# Fitting an antibody to a peptidoglycan binding-like domain

A tyrosine sits in a short loop just past the end of a helix, between a glycine and a glutamate. Beside it, another helix displays a row of lysines and glutamates. This is our site, on a peptidoglycan binding-like domain-containing protein from Campylobacterales, and our binder is an antibody Fv. All the structures and outcomes you will meet are computed, and none comes from an experiment.

The target: MKQREAKVSFQALSMGESGTMVYIVQKILNTIGYELKEDGIFSFKTQKAVKEFQETKDTLLVDGIVGYKTMKAIDEMSSISQIDK

The starting antibody: VH: QVQLVQSGAEVKKPGASVKVSCKASGYTFTSYIISWVRQAPGQGIEWMGWIIPESGVPNYAQKVQGRVTMTTDRSTSTAYMDLRSLRSDDTAVYYCARQPKIRLDDDDDKPPMMVWGQGTTVTVSS VL: DVVMTQSPLSLPVTLGQPASISCRSSQSLLYRDGNSELNWFQQRPGQSPRRLIYKVSNRESGVPDRFSGSGSGTDFTLKISRVEAEDVGFYYCMQSRGLRLTFGGGTKVEIK

This is the structural model for those sequences.
């Protein structure tokens, strides 16, 4: 289940973590053009992709950490082509 | 053989729209990204954006954000670029290009060759 | 976005003489593995662009050895050791890492 909670309850994802939320982040990054292994392990490659994504947004800190703002920005970009008619 | 074949030249008036097609053959369409660029007469190459055929997700250059829509039709292996509210400075040759997905591991020494369509001349004049 | 700045914008050269084109990025393209996704393209008059050099210094198949690329970090150079008439056209650097492609402004090479 995708957790889309207010910033107060969002658990940031960073290097060294693993689990379903890391897997979801990897899948979403792949929908916008990255080629990550969807293994649910937040490795150096996942961190590098997050940093490179953060560099494209003026409002994001380039820290390689998927916090609320970064997650929201990734989700918004992946949703553009999937708007219902 | 990998091939990208684009639709023919277009002449448009300011305020109109143009939709350029790019039919791909000779490879698995969903395994690569389709980029769109343009080149105004006597000027350099300007990246307009790309689309990921597998997901349908586009990524547009800031300069054309809001005026461009990129789509694909996976059943015909065709990409489309629709540019709206045309202005005279949109006069250019428009290219589609096949490129690899974004890789973050550099162990693979040679990226696949970037294949270009033949170009589509779009002329915007009153 | 990464900004790619080329110089010179126009490069008149004498046949048989060397030519050098500079490309500078607004951000380092150097990664800890030593690789950079910096490419050079040639566009002859009336043709689509073609890749000459990938990953800074690697020649594409069929590209003459008079073309060479070098550099690292933010500064990159394309050299033509002896310019031939067929080398006339536009040359572009391009970075291809991340979500966006970024081209340099181009360098027009022409024979004096």
């Amino acid at each position: 289940m995708k957790q889309r909670e207010a910033k107060v309850s969002f658990q940031a994802l960073s290097m060294g973590e693993s689990g379903t939320m890391v897997y979801i982040v990897q899948k979403i990054l792949n929908t916008i053009g990255y080629e990550l292994k969807e293994d649910g392990i937040f490795s150096f490659k996942t961190q590098k992709a997050v940093k490179e994504f953060q560099e494209t947004k003026d409002t994001l800190l380039v820290d390689g950490i998927v916090g609320y703002k970064t997650m929201k920005a990734i989700d918004e970009m992946s949703s553009i082509s999937q708007i219902d008619k | 053989q990998v091939q990208l074949v684009q639709s023919g030249a277009e002449v448009k008036k300011p305020g109109a729209s143009v939709k350029v097609s790019c039919k791909a053959s000779g490879y698995t369409f969903t395994s690569y990204i389709i980029s769109w660029v343009r080149q105004a007469p006597g000027q350099g190459i300007e990246w307009m954006g790309w689309i990921i055929p597998e997901s349908g997700v586009p990524n547009y250059a800031q300069k054309v954000q809001g005026r461009v829509t990129m789509t694909t039709d996976r059943s015909t292996s065709t990409a489309y670029m629709d540019l709206r509210s045309l202005r005279s400075d949109d006069t250019a040759v428009y290219y589609c290009a096949r490129q690899p997905k974004i890789r973050l591991d550099d162990d693979d020494d040679k990226p696949p060759m970037m294949v270009w369509g033949q170009g589509t001349t779009v002329t915007v004049s009153s | 976005d990464v900004v790619m700045t080329q110089s010179p914008l126009s490069l008149p050269v004498t046949l048989g003489q060397p030519a050098s084109i500079s490309c500078r990025s607004s951000q380092s393209l150097l990664y800890r593995d030593g690789n950079s996704e910096l490419n050079w393209f040639q566009q002859r008059p009336g043709q689509s662009p073609r890749r000459l050099i990938y990953k800074v210094s690697n020649r594409e198949s069929g590209v003459p050895d008079r073309f060479s690329g070098s550099g690292s970090g933010t500064d990159f150079t394309l050299k033509i050791s002896r310019v031939e008439a067929e080398d006339v056209g536009f040359y572009y650097c391009m970075q291809s890492r991340g979500l966006r492609l970024t081209f340099g402004g181009g360098t027009k090479v022409e024979i004096k």

Numbering runs sequentially along each chain, with no antibody scheme applied. That tyrosine is target Tyr34, and at the outset heavy Ile102, heavy Leu104 and light Leu99 surround it. We compare each variant with the baseline, the best design so far.

## 1. Heavy K101R

We begin with heavy K101R, and the predicted effect is neutral. Lys101, in CDR-H3, rests against target Glu35. Arginine keeps the positive charge in a broader group, but the variant cannot be placed reliably on the target, so its contacts are unknown. The starting design stays our baseline.

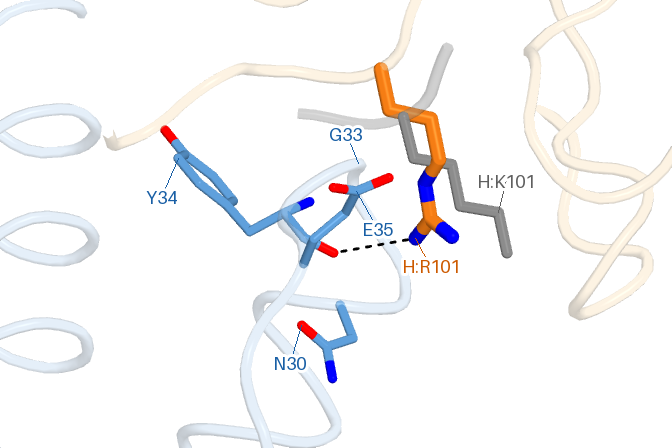
Heavy K101R near target Gly33, Tyr34 and Glu35, with the old side chain gray, the new one orange and the target blue. Each close-up shows one of several predicted models, with close polar atoms joined by dashes; some don't hold up in repeat predictions, and the text doesn't count them.

## 2. Heavy I33L

For heavy I33L, the predicted effect is negative. Ile33, in CDR-H1, only grazes target Gly33, and the leucine variant has no dependable pose. Moving the side chain's branch point may disturb local packing, though so faint a contact explains little.

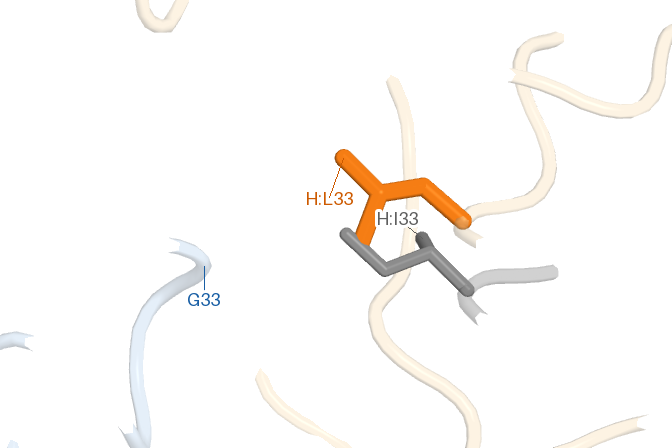
Heavy I33L beside target Gly33.

## 3. Heavy I33L with light R32Y/V56A

Combining heavy I33L with light R32Y/V56A also has a negative predicted effect. Light Arg32 lies against target Phe44 in the baseline, while light Val56 has no lasting contact. The new pose is uncertain, and since I33L loses ground alone, we cannot blame either light mutation.

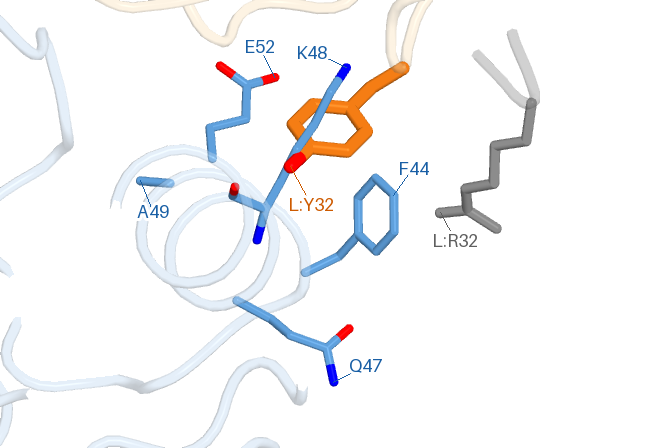
Light R32Y, laid onto the earlier pose, near target Phe44, Lys48 and Glu52.

## 4. Light L101H

Light L101H comes out neutral in the prediction. Neither leucine nor histidine at this CDR-L3 position keeps steady contact with the target. A salt bridge appears elsewhere, from light Asp33 to target Lys48, but brings no clear gain, and the baseline stands.

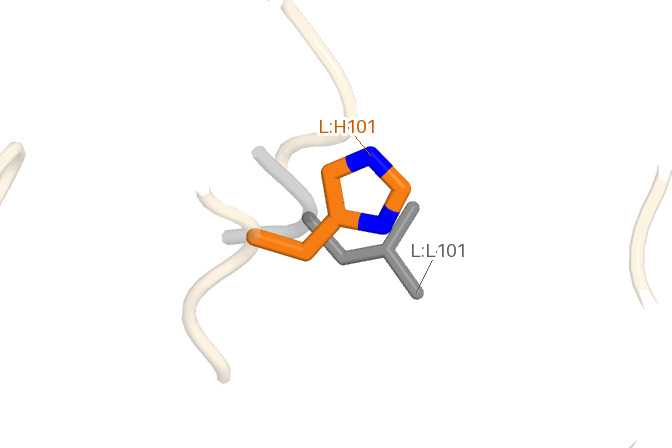
Light L101H, with no target residue close enough to draw.

## 5. Heavy I102G with light Y31K

With heavy I102G and light Y31K, the predicted effect is negative. Heavy Ile102 makes backbone-to-backbone hydrogen bonds with target Gly33 and Glu35 and packs against Gly33 and Tyr34. Light Tyr31 hydrogen-bonds to target Glu52. Glycine removes a side chain and could loosen CDR-H3, but with two mutations and no reliable pose, that remains a guess.

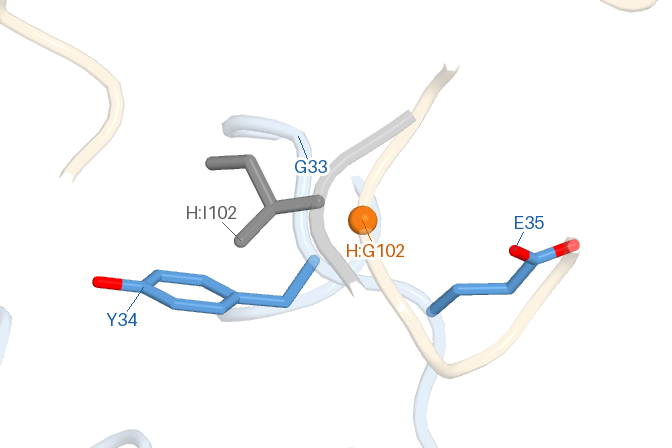
Heavy I102G, laid onto the earlier pose, beside target Gly33, Tyr34 and Glu35.

## 6. Heavy K101R with light R32Y

Pair heavy K101R with light R32Y, and the predicted effect is negative. The original residues touch target Glu35 and Phe44 respectively, and where their replacements sit is unresolved. K101R alone is neutral on this baseline, so the cost seems to come from the tyrosine or from the pairing.

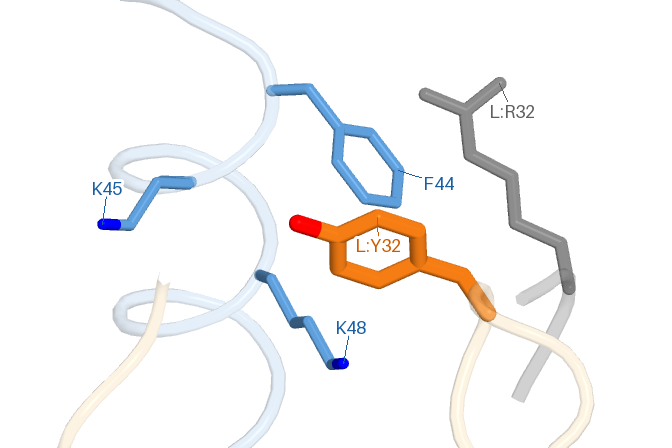
Light R32Y, laid onto the earlier pose, near target Phe44, Lys45 and Lys48.

## 7. Heavy R103S/M113E with light R32Y

For heavy R103S/M113E with light R32Y, the predicted effect is positive. Heavy Ser103 gives up the arginine's salt bridge to target Glu35 and now just brushes that residue. Heavy position 113 has no steady target contact before or after. Light Tyr32 keeps the contact with target Phe44 and adds packing against Lys48.

Notice that the antibody sheds two positive charges and gains a negative one, which may suit a surface bearing target Lys45, Lys48 and Lys51. No mutation can claim the credit alone, and R32Y has already appeared in two setbacks. All three enter the new baseline.

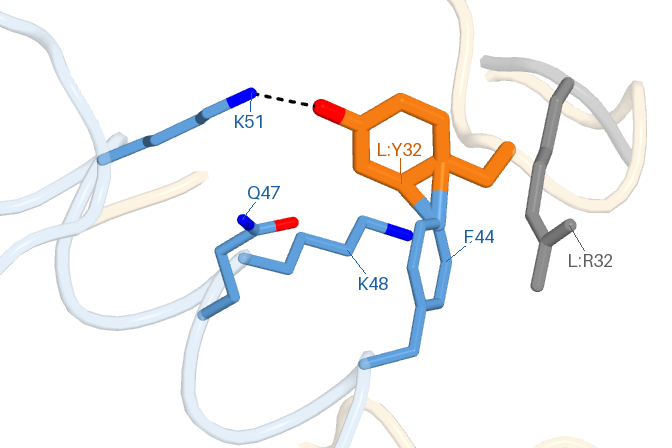
Light R32Y among target Phe44, Gln47, Lys48 and Lys51.

## 8. Heavy N59M with light Y31Q

A strongly negative predicted effect follows from heavy N59M with light Y31Q. In the baseline, heavy Asn59 of CDR-H2 touches target Met77, and light Tyr31 now leans on target Lys48. Methionine against methionine sounds chemically reasonable, yet the model finds no convincing pose, and we cannot separate the two mutations.

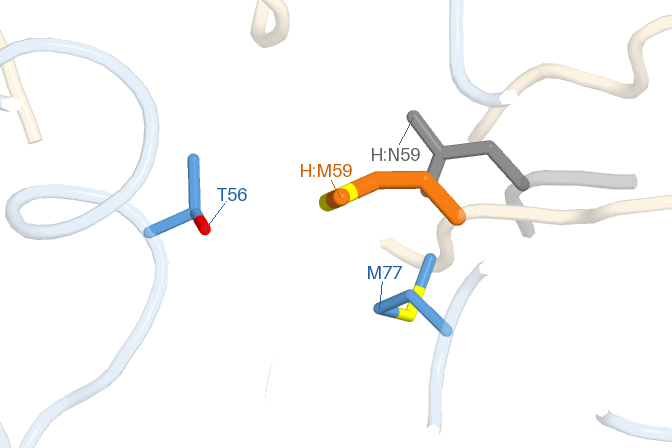
Heavy N59M near target Thr56 and Met77.

## 9. Heavy D105W with light G98Q

The predicted effect of heavy D105W with light G98Q is strongly negative. Heavy Asp105 sits at the edge of contact with target Lys45, and the backbone of light Gly98 hydrogen-bonds to target Glu52. Both mutations add bulk, and tryptophan removes a negative charge near a lysine. Either could matter, but the variant's placement is too uncertain to tell.

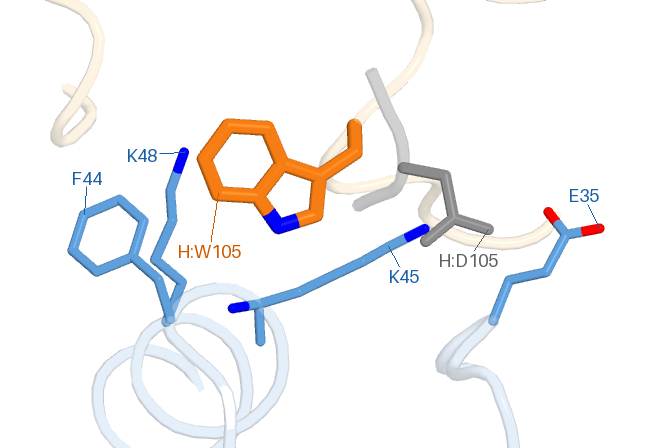
Heavy D105W near target Phe44, Lys45 and Lys48.

## 10. Heavy L104Y with light Y32R/L99F

Heavy L104Y with light Y32R/L99F has a negative predicted effect. Heavy Leu104 fits against target Tyr34, Lys45, Lys48 and Ala49. Light Leu99 nestles among target Ile32, Tyr34, Phe53, Thr56 and Met77. Aromatic rings may be too large for these spaces, while the reversion at light 32 returns a positive charge near target Lys48. No trustworthy pose emerges to decide between these explanations.

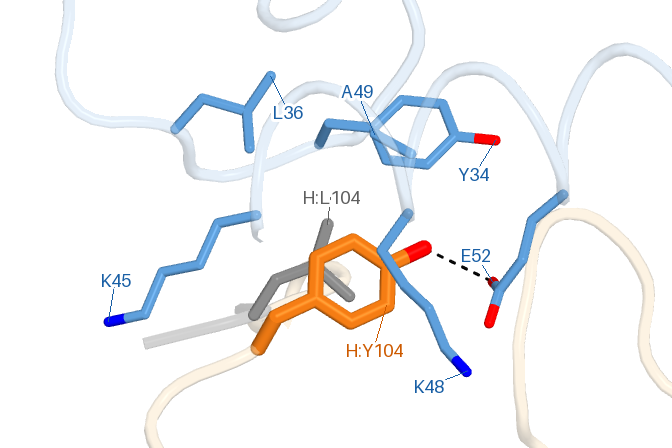
Heavy L104Y among target Tyr34, Lys45, Lys48 and Ala49.

## 11. Heavy K101R

We return to heavy K101R, and this time the predicted effect is strongly negative. Lys101 still rests on target Glu35, and the arginine variant again lacks a reliable pose. The contacts do not explain the different outcome, but they leave us a caution: a mutation that is neutral on one baseline can be costly on another.

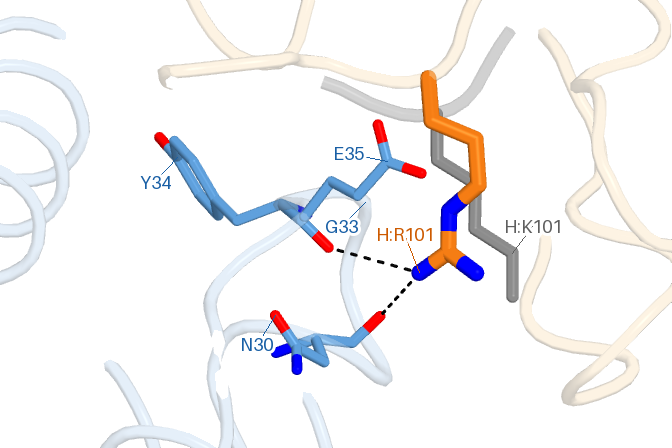
Heavy K101R near target Asn30, Gly33, Tyr34 and Glu35.

## 12. Heavy I33V with light Y32K

For heavy I33V with light Y32K, the prediction is a large negative effect. Valine shortens a side chain that scarcely reaches target Gly33. Lysine replaces the ring lying against target Phe44 and Lys48, so repulsion from Lys48 is plausible. The pose is unsettled, however, and either mutation could be responsible.

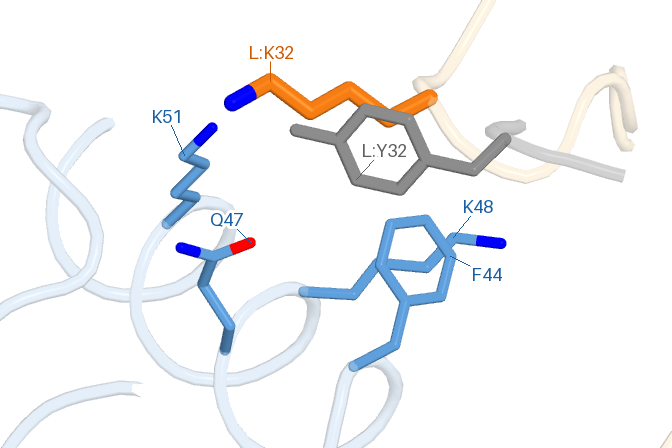
Light Y32K, laid onto the earlier pose, near target Phe44, Lys48 and Lys51.

## 13. Heavy I52V

Heavy I52V removes a single methyl group from CDR-H2, and the predicted effect is positive. Ile52 touches target Ile32 and Gly33, whereas valine keeps only Ile32. Meanwhile, heavy Ile33 settles against target Gly33, and light Tyr32 reaches target Lys51. The smaller side chain may let its neighbours seat more closely. This single mutation joins the baseline.

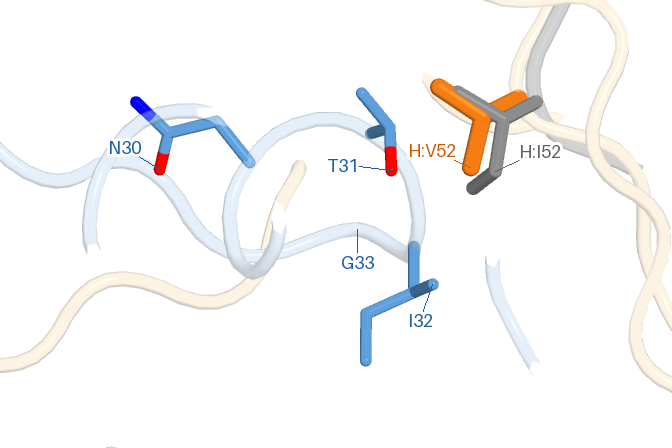
Heavy I52V beside target Thr31, Ile32 and Gly33.

## 14. Heavy I102R with light G98Q/L99I

Taken together, heavy I102R and light G98Q/L99I have a neutral predicted effect. Heavy Arg102 preserves both backbone hydrogen bonds and the packing on target Tyr34, and adds a salt bridge to Glu52. Light Gln98 skims target Glu55 and Thr56. Light Ile99 leaves the hydrophobic patch and touches target Gly33 instead.

Elsewhere, heavy Trp50 and Leu104 gain hydrogen bonds, while heavy Val57 and Pro58 lose packing. Gains and losses appear to cancel, and we keep the baseline.

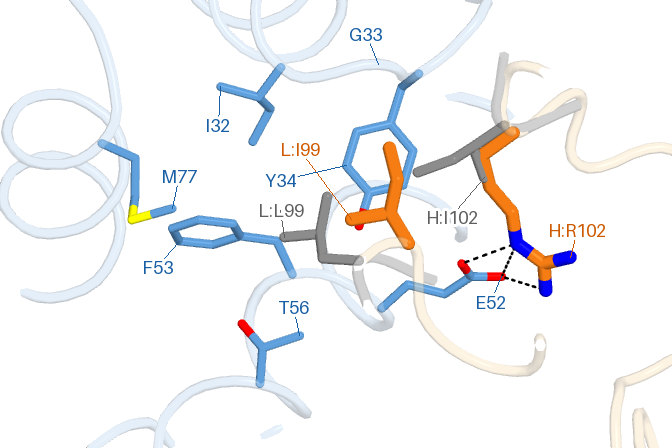
Heavy I102R and light L99I near target Gly33, Tyr34, Glu52, Phe53 and Met77.

## 15. Heavy I102P

With heavy I102P alone, the predicted effect is strongly negative. Proline still touches target Tyr34, but the backbone hydrogen bonds to Gly33 and Glu35 both vanish, and heavy Ile33 and Val57 lose some packing. Proline has no amide hydrogen to donate, and its ring restricts the backbone. Since the arginine variant keeps those bonds and holds level, backbone pairing is probably what this position chiefly supplies.

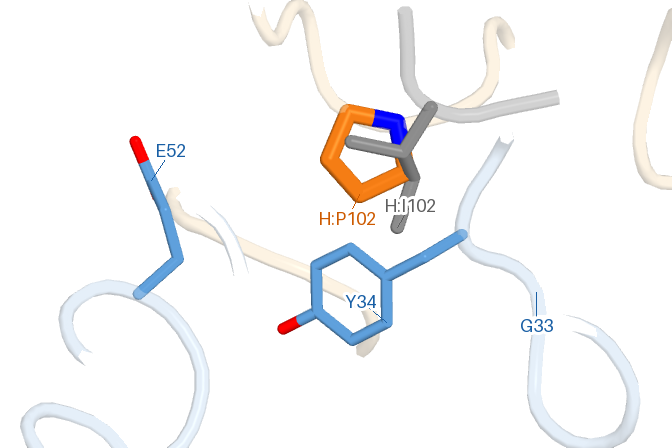
Heavy I102P beside target Gly33, Tyr34 and Glu52.

## 16. Light Y31N/D33S

In CDR-L1, light Y31N/D33S gives a positive predicted effect. Light Tyr31 has no steady contact by now, and asparagine only brushes target Glu52. Light Ser33 surrenders the aspartate's salt bridge to target Lys48. Between them, light Tyr32 gains packing on target Glu52 and Glu55, plus a hydrogen bond to Glu55.

Smaller neighbours may free the ring to lie along the helix, apparently outweighing the contacts lost from heavy Val57 to target Ile32 and from heavy Leu104 to target Leu36. We carry both mutations forward, without knowing which matters more.

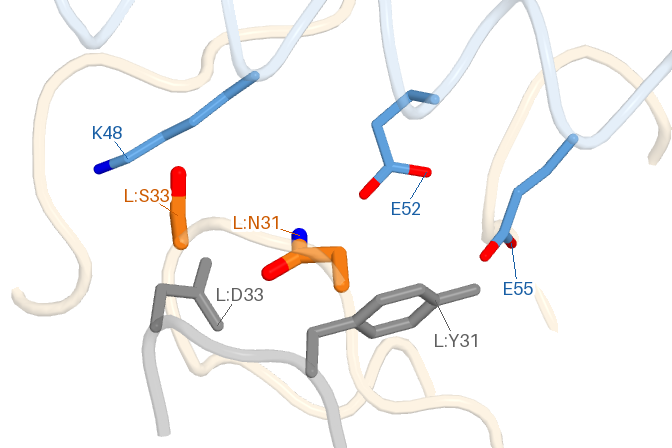
Light Y31N/D33S near target Lys48, Glu52 and Glu55.

## 17. Heavy I33V with light R97Y

The predicted effect is strongly negative for heavy I33V with light R97Y. Heavy Val33 only grazes target Gly33, where isoleucine packs against it. Light Tyr97 touches target Glu55 but cannot replace the arginine's salt bridge, and light Tyr32 loses its packing on Glu52 and Glu55. Disruption around Glu55 is a plausible cause, though I33V is never tested alone and may share the blame.

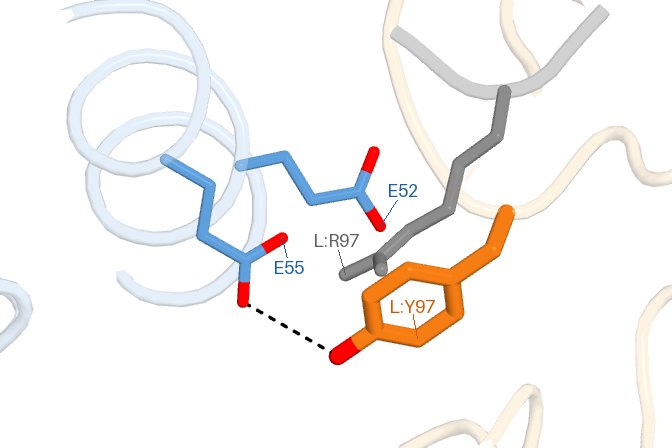
Light R97Y near target Glu52 and Glu55.

## What this target wants

The best design is variant 16, carrying heavy I52V/R103S/M113E and light Y31N/R32Y/D33S. It is predicted to be far better than the start, with a confidently modelled interface.

Its sequence: VH: QVQLVQSGAEVKKPGASVKVSCKASGYTFTSYIISWVRQAPGQGIEWMGWIVPESGVPNYAQKVQGRVTMTTDRSTSTAYMDLRSLRSDDTAVYYCARQPKISLDDDDDKPPEMVWGQGTTVTVSS VL: DVVMTQSPLSLPVTLGQPASISCRSSQSLLNYSGNSELNWFQQRPGQSPRRLIYKVSNRESGVPDRFSGSGSGTDFTLKISRVEAEDVGFYYCMQSRGLRLTFGGGTKVEIK

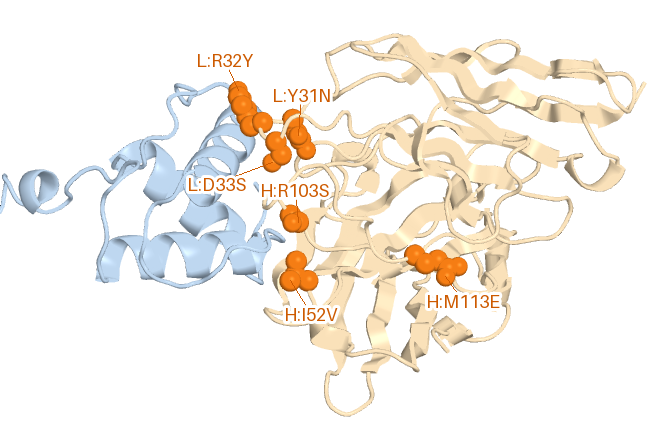
The final complex, with the target pale blue, the antibody pale orange and the mutated side chains as orange spheres.

At the target's Gly33–Glu35 loop, the predictions favor backbone pairing from heavy 102, so avoid proline there. Around it they favor modest aliphatic side chains: heavy Ile33 on target Gly33, heavy Val52 on Ile32, heavy Leu104 on Lys48, Ala49 and Glu52, and light Leu99 on Tyr34, Phi53's hydrophobic neighbourhood and Met77. Leucine at heavy 33 is disfavored, and aromatics at heavy 104 and light 99 fare poorly when tried together.

Along the charged helix, the predictions favor tyrosine at light 32 with small polar neighbours, in a design that also has heavy Ser103 and Glu113. The best design pairs light Arg97 with target Glu55 and heavy Asp105 with target Lys45, and keeps lysine over arginine at heavy 101. Be wary of positive charge at light 32, and judge each salt bridge in context, because two of the predicted improvements give one up.